Interviewer: How does a small helical protein grip a site made largely of loops, where an aromatic ring lies among lysines, polar side chains and exposed backbone? The target is a dinitrogenase iron-molybdenum cofactor biosynthesis domain-containing protein from Bradyrhizobium.

Its sequence is: MKIDSTTFGAITIDGTTYQHDVVVRLSGEVVKRKKKLSKKLYGTSHVLSKDEAKFLFEKGCDQVVIGSGQVGNVHLSPEAEAYFERKGCEVLLRPTPEAIRMFNRSHARRIGLFHVTC

The starting minibinder, 73 residues long, is: SFDEYMIDEVIKEFRAEGFRSPKLHRKYRRLVYKSSPDTRQDWLEYMDKLMKNDPREFRETVRKVAEIVEAEQ

Folding the sequences together gives this model.
Amino acid sequence: MKIDSTTFGAITIDGTTYQHDVVVRLSGEVVKRKKKLSKKLYGTSHVLSKDEAKFLFEKGCDQVVIGSGQVGNVHLSPEAEAYFERKGCEVLLRPTPEAIRMFNRSHARRIGLFHVTC
Amino acid sequence: SFDEYMIDEVIKEFRAEGFRSPKLHRKYRRLVYKSSPDTRQDWLEYMDKLMKNDPREFRETVRKVAEIVEAEQ
Repeated sequence: MKIDSTTFGAITIDGTTYQHDVVVRLSGEVVKRKKKLSKKLYGTSHVLSKDEAKFLFEKGCDQVVIGSGQVGNVHLSPEAEAYFERKGCEVLLRPTPEAIRMFNRSHARRIGLFHVTC
Repeated sequence: SFDEYMIDEVIKEFRAEGFRSPKLHRKYRRLVYKSSPDTRQDWLEYMDKLMKNDPREFRETVRKVAEIVEAEQ
């Protein structure tokens, strides 16, 4: 599976364009990001909560590739960072255009979270 | 950098959802068309909080977003 491209507010994956943030599962399944898990704790989808990190994580995951937005404004909370560390899951965080290239090049068992606005 | 007037007009467009300003319409309409209503509302809420809490970062973010959207056209 391949992440084809991104524009402000959208991401195209295997020829399908999504107009919202997405999660790419280990299987390659694309689902909608559950940003309310971060918003209810931090008042914003731009600080990733531990609860959202738990939603993202799948057993057997070696990497989580995070597209932090077109201008890179998304960051992990300390609790989310600690969660992935405890799970042995490497976090790769970059602005979304860079993150999709990292995701496509990776040979690891990885999940993806892609924020498509700022 | 964009002049302050253009930044202010982009901000109005982001907040209004309707985006009825003809002078900003073509440059920034892509934000409306490329986002679901839920996703657009989320970033407008974020930008509003950023403006209140960190005005310098807010204006820099607007400038960067405007540049990205212009480059996509």

Designer: It has to cover nonpolar surface while giving partners to the polar groups it takes out of water. None of these binders has been made or tested, so all structures and outcomes are predictions.

Interviewer: The first trial changes binder Thr39 to Ser and Asp42 to Gln. What happens?

Designer: The pair is predicted to be very damaging. In helix 3, Thr39 rests against target His20 and hydrogen-bonds to the backbone of target Gln19, while Asp42 forms salt bridges with target Lys35 and Lys39 and a hydrogen bond with target Ser45. The variant cannot be placed reliably, and the lost methyl group, the lost charge or both could be responsible.

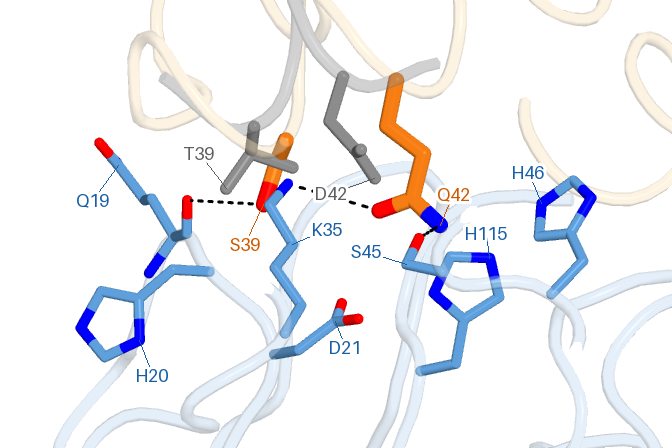
Thr39 to Ser and Asp42 to Gln, with old side chains gray, new ones orange and target residues, including Gln19, His20, Lys35 and Ser45, blue. Here and below, any dashes link polar atoms that lie close in one sampled model; the text goes by what most predictions agree on, which may be fewer bonds.

Interviewer: What about Glu72 to Ala, in the binder's helix 4?

Designer: It ranks far lower than the start. Glu72 lies against target Thr7 and Phe8 and hydrogen-bonds to the Phe8 backbone. Alanine keeps no lasting contact, presumably because it lacks both the reach and the carboxylate.

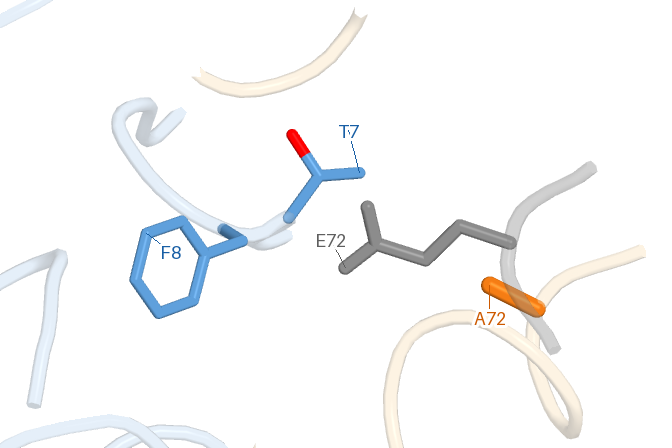
Glu72 to Ala beside target Thr7 and Phe8.

Interviewer: And Asp38 to Tyr with Trp43 to Tyr, both in helix 3?

Designer: Severe damage is predicted. Asp38 pairs with target Lys32 and Lys35, and Trp43 covers target Phe8 and Thr117. The mutations remove a charge and shrink a ring, and either might explain why no dependable binding arrangement emerges.

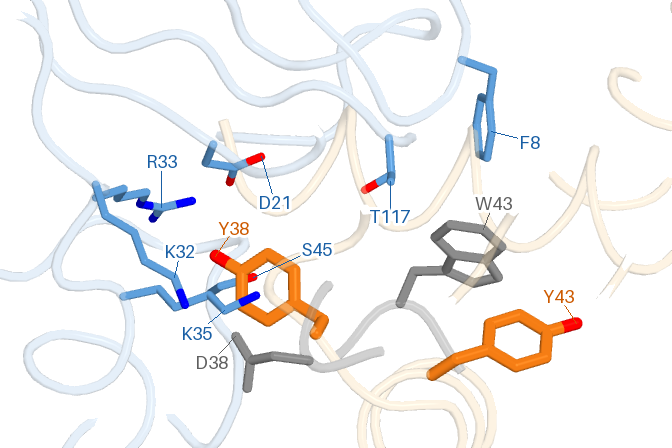
Asp38 to Tyr and Trp43 to Tyr, overlaid on the earlier pose, near target Phe8, Lys32, Lys35 and Thr117.

Interviewer: How does Arg30 to His fare, in helix 2?

Designer: It ranks far lower, and its placement is uncertain. Arg30 has no stable contact with the target, so the contacts do not explain this result.

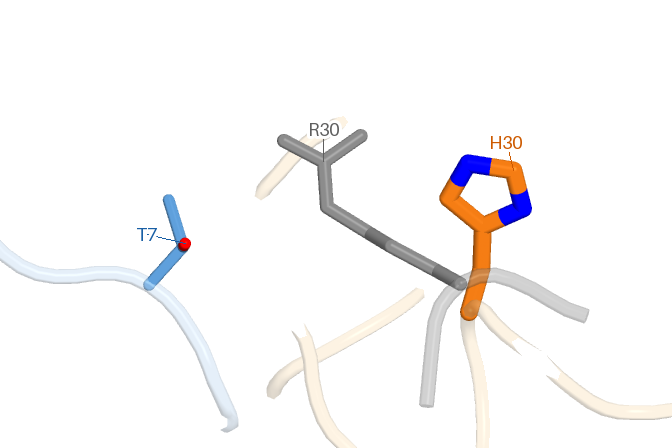
Arg30 to His, overlaid on the earlier pose, with target Thr7.

Interviewer: Suppose the mutations are Lys34 to Met and Asp42 to Val.

Designer: That is predicted to be highly damaging, with no trustworthy pose. Lys34, in helix 2, only brushes the target around Phe8 and Gln19. Valine cannot make the salt bridges or hydrogen bond of Asp42, a plausible cause, though the mutations are not separated here.

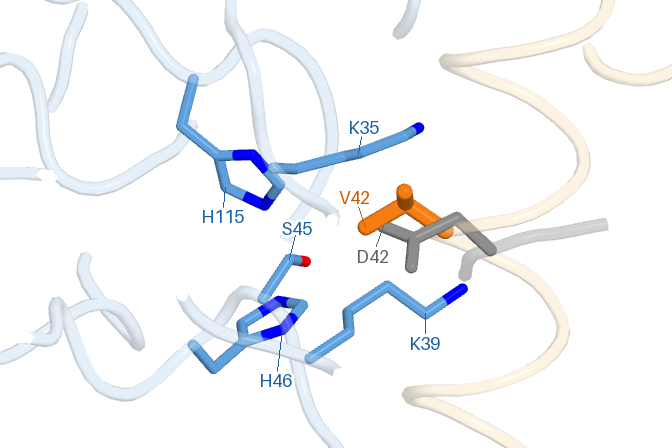
Asp42 to Val, overlaid on the earlier pose, near target Lys35, Lys39 and Ser45.

Interviewer: What does Lys34 to Arg do alone?

Designer: It also ranks far lower, and the binder finds no clear placement. The charge is unchanged and the original contacts are faint, so they offer little explanation. Even a conservative mutation at the rim can be costly.

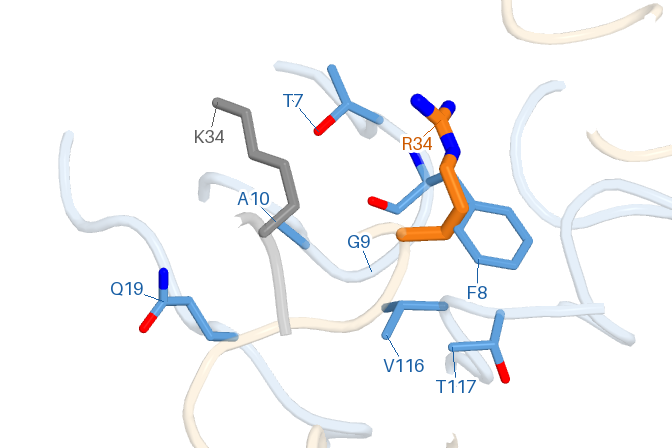
Lys34 to Arg, overlaid on the earlier pose, near target Phe8, Gly9, Ala10 and Gln19.

Interviewer: And Ser35 to Glu with Asp38 to Leu?

Designer: The combination is predicted to be very damaging. Binder Ser35, in the loop before helix 3, grazes target Gly9 and Gln19. With no reliable pose, I can only infer that adding a charge there, or removing the acid facing target Lys32 and Lys35, is unfavorable.

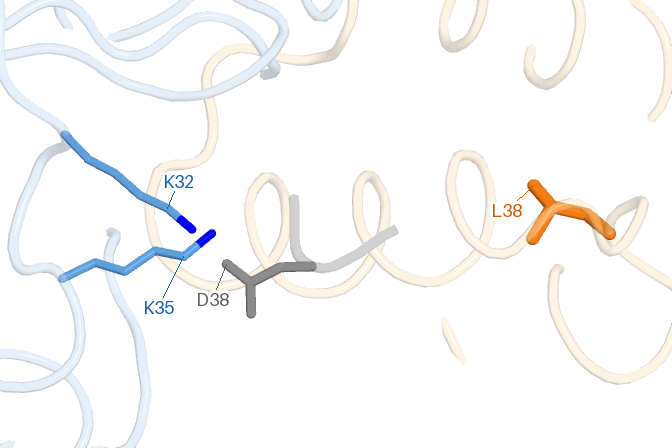
Asp38 to Leu, overlaid on the earlier pose, with target Lys32 and Lys35.

Interviewer: What about Leu31 to Met, in helix 2?

Designer: It ranks higher than the start and becomes the best design so far. Both side chains contact target Phe8, but flexible methionine may settle differently against the ring. Binder Tyr28 now meets Phe8 too, while binder Tyr46 and Thr61 lose their packing with target Cys118.

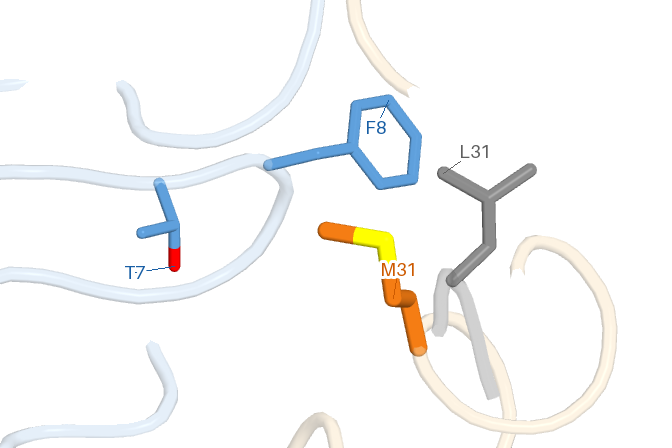
Leu31 to Met beside target Thr7 and Phe8.

Interviewer: With Met31 carried forward, what does Thr39 to His do?

Designer: It is predicted to be strongly damaging. Thr39 hydrogen-bonds to the backbone of target Gln19, and the variant has no convincing pose. A bulky ring probably cannot stand in for a small hydroxyl-bearing side chain so near the target's main chain.

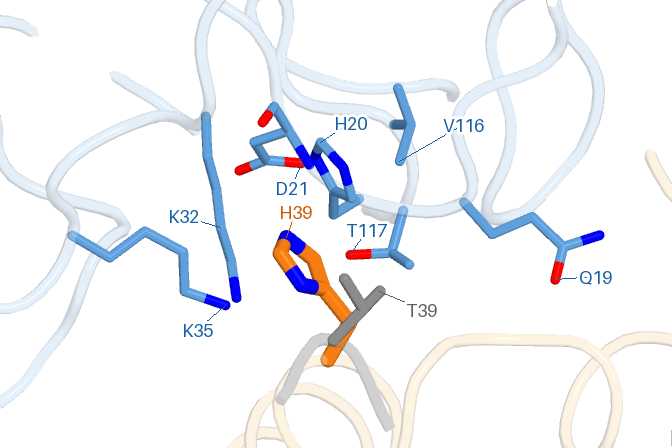
Thr39 to His near target Gln19, His20 and Asp21.

Interviewer: Further along helix 3, how do Glu45 to Tyr and Tyr46 to Thr fare?

Designer: They rank far lower. Tyr45 loses the salt bridge that Glu45 makes with target Lys39. Binder Tyr46 lies against target His46 and hydrogen-bonds to target Asn73, whereas the shorter threonine only skims the surface. Either loss could matter. Elsewhere, binder Tyr28 leaves target Phe8, and binder Glu72 gains a hydrogen bond to target Thr7.

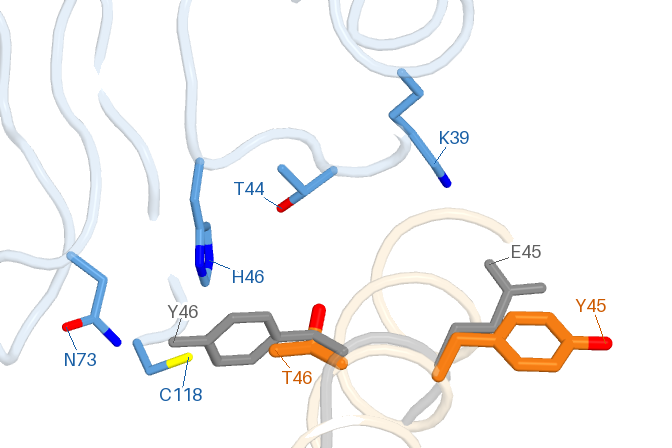
Glu45 to Tyr and Tyr46 to Thr near target Lys39, His46 and Asn73.

Interviewer: And Asp38 to Gln with Glu72 to Thr?

Designer: Heavy damage is predicted, and the pose is unresolved. Glutamine is polar but offers target Lys32 and Lys35 no opposite charge, while threonine is probably too short to reach the backbone of target Phe8.

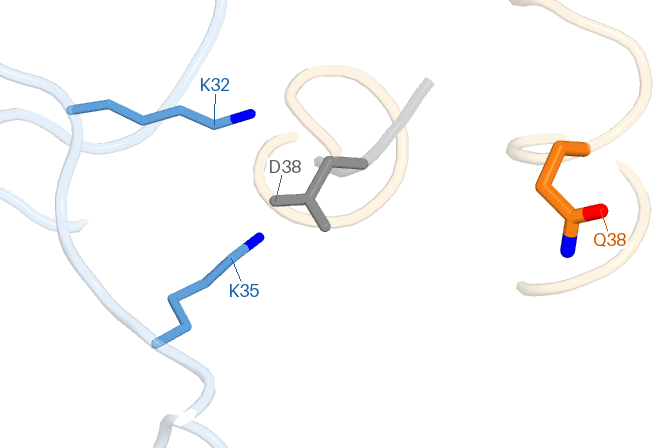
Asp38 to Gln, overlaid on the earlier pose, with target Lys32 and Lys35.

Interviewer: What of Asp38 to Thr with Lys64 to His?

Designer: This ranks far lower too, without a dependable pose. Lys64, in helix 4, leans on target Val71, and histidine may not reproduce that fit. Every replacement of Asp38 points toward a need for its charge, but each comes with another mutation.

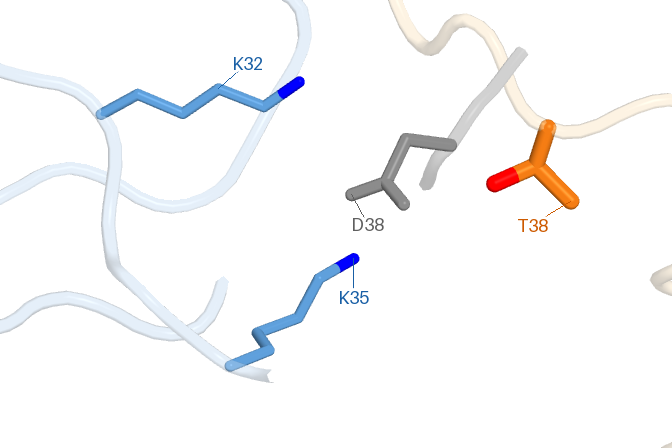
Asp38 to Thr, overlaid on the earlier pose, with target Lys32 and Lys35.

Interviewer: Suppose the binder takes Ser35 to Leu and Lys49 to Gln.

Designer: The pair is predicted to be advantageous, and both join the best design so far. Leu35 sits against target Phe8 and Gly9, where serine makes little contact. Gln49, in helix 3, keeps lysine's hydrogen bond to the backbone of target Gly43. Binder Thr61 gains a hydrogen bond to target Asn73, although binder Tyr28 and Val65 lose contact with Phe8 and binder Ser36 loses its main-chain pairing with target Gln19. Added nonpolar burial may explain the gain, but neither mutation is isolated.

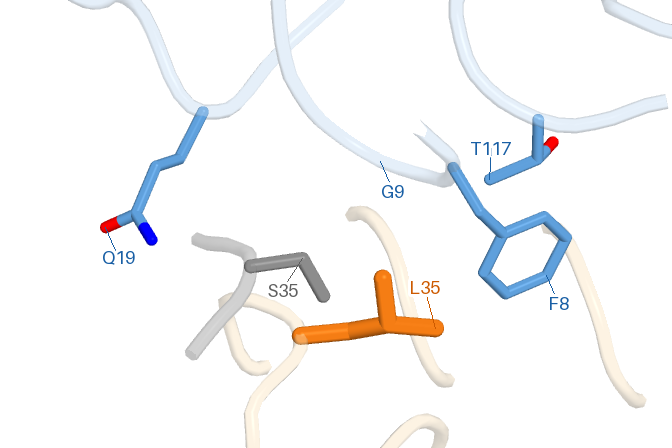
Ser35 to Leu near target Phe8, Gly9, Gln19 and Thr117.

Interviewer: What about returning Met31 to Leu while changing Val65 to Leu?

Designer: That ranks higher, and both are carried forward. Position 31 still touches target Phe8. In helix 4, Val65 hardly reaches target Cys118, whereas the longer leucine meets both Cys118 and Phe8, perhaps filling spare room. Binder Leu35 trades Phe8 for target Thr117, binder Thr61 regains Cys118, and binder Ser36 loses its remaining hydrogen bond to target Gln19.

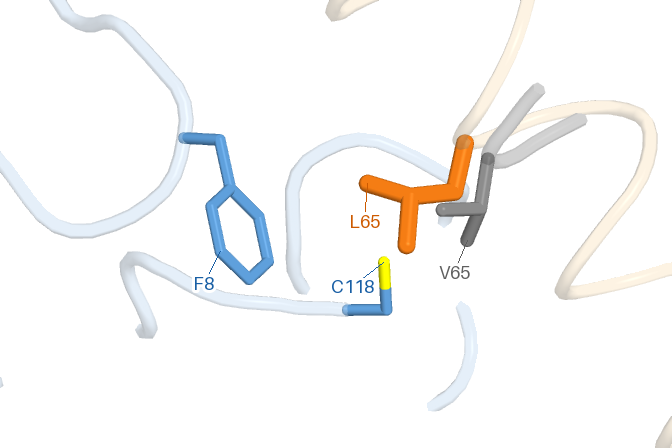
Val65 to Leu with target Phe8 and Cys118.

Interviewer: How do Tyr46 to Gln and Glu57 to Thr compare?

Designer: They rank lower than the best design so far. Gln46 stays against target His46 and hydrogen-bonds to it and to target Ser45, but gives up tyrosine's bond to target Asn73. Position 57, in helix 4, only grazes Asn73 either way. The new hydrogen bonds may not repay the loss of the ring and its hydroxyl.

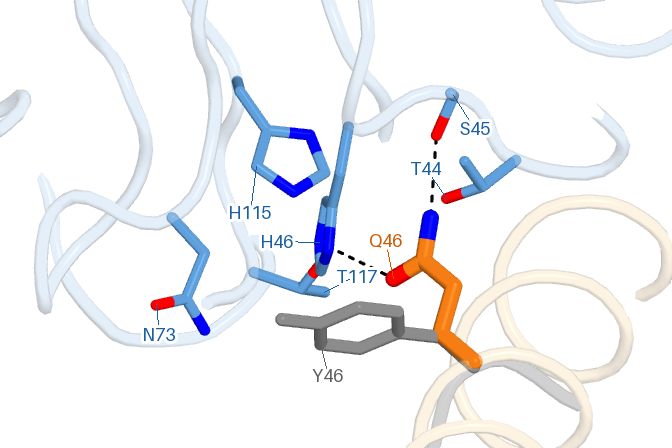
Tyr46 to Gln near target Ser45, His46 and Asn73.

Interviewer: And Tyr46 to Gln paired with Ser36 to Thr?

Designer: The predicted damage is large. Gln46 makes the same contacts as in the previous trial, and Thr36, in the binder's loop, presses against target Gln19, which serine only brushes. The steeper drop hints that the added methyl group is unwelcome despite the closer contact, though position 57 also differs between these variants.

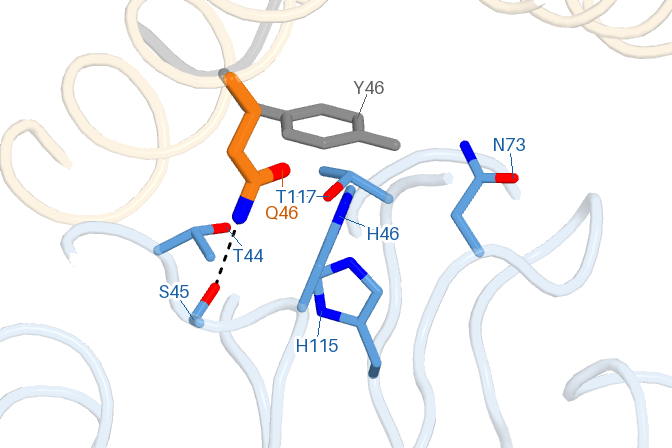
Tyr46 to Gln with target Thr44, Ser45, His46 and Asn73.

Interviewer: What happens with Leu31 to Thr and Leu35 to Met?

Designer: Together they are predicted to be advantageous, giving a new best design so far. Thr31 keeps the contact with target Phe8, and Met35 reaches that ring while retaining leucine's contacts with target Gly9 and Thr117. An unbranched chain may follow this surface better, though the credit belongs to the pair. Binder Val69 also meets Phe8, and binder Ser36 recovers a hydrogen bond to the backbone of target Gln19.

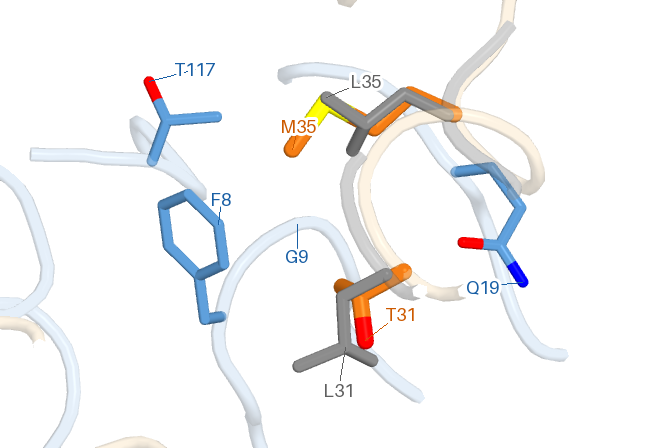
Leu31 to Thr and Leu35 to Met near target Phe8, Gly9 and Thr117.

Interviewer: And Glu57 to His alone?

Designer: It is predicted to be tolerated, ranking about level, and is not kept. Both side chains merely skim target Asn73, which suggests that the charge here matters little.

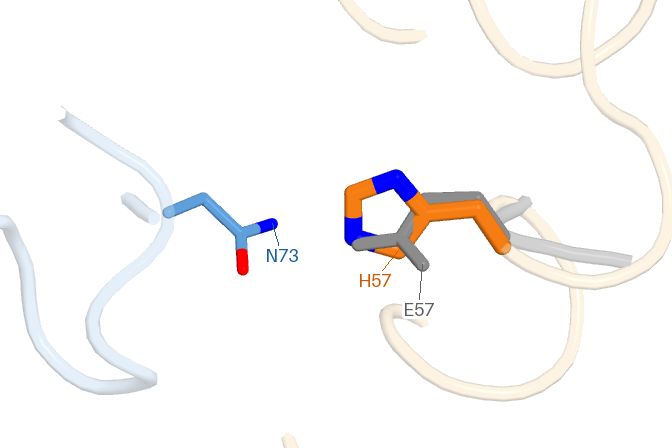
Glu57 to His beside target Asn73.

Interviewer: What about Glu57 to Leu with Val69 to Phe?

Designer: The ranking is essentially unchanged, so neither is carried forward. Leu57 still scarcely reaches target Asn73. In helix 4, Phe69 contacts target Phe8 as valine does, but binder Glu72 loses its contact with target Thr7 and its bond to the Phe8 backbone. Any benefit of the larger side chain may be offset by those losses.

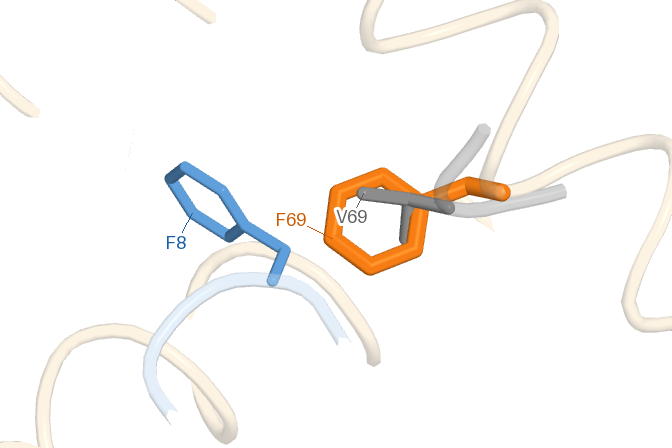
Val69 to Phe beside target Phe8.

Interviewer: Which design ranks highest overall?

Designer: The one carrying Leu31 to Thr, Ser35 to Met, Lys49 to Gln and Val65 to Leu. It ranks far higher than the start, and its interface is predicted with confidence.

Its sequence is: SFDEYMIDEVIKEFRAEGFRSPKLHRKYRRTVYKMSPDTRQDWLEYMDQLMKNDPREFRETVRKLAEIVEAEQ

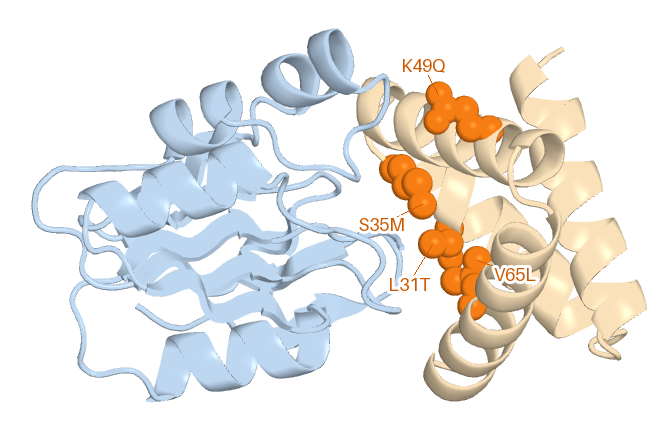
The whole final complex, with the target pale blue, the binder pale orange and side chains that differ from the start as orange spheres.

Interviewer: So what does this target want from a binder?

Designer: The predictions favor a largely nonpolar cradle for target Phe8, built from binder Tyr28, Thr31, Met35, Trp43, Leu65 and Val69. The higher-ranking designs have leucine or methionine at 35 and leucine at 65, while 31 accommodates leucine, methionine or threonine, depending on its neighbors.

Around that cradle, they favor acids at binder 38, 42 and 45, facing target Lys32, Lys35 and Lys39. They also favor partners for the target's backbone: small Ser36 and Thr39 at target Gln19, glutamine or lysine at binder 49 for target Gly43, and the long Glu72 at target Phe8. Tyrosine at binder 46 suits the span from target His46 to Asn73, and binder 57 has room for variation.

The clearest mutations to avoid are Glu72 to Ala, Thr39 to His, Arg30 to His and Lys34 to Arg, each predicted to be very damaging alone. Paired mutations also argue against neutralizing the helix 3 acids or shrinking Trp43 and Tyr46. Overall, the predictions favor closer packing around target Phe8 with the surrounding salt bridges and backbone hydrogen bonds preserved.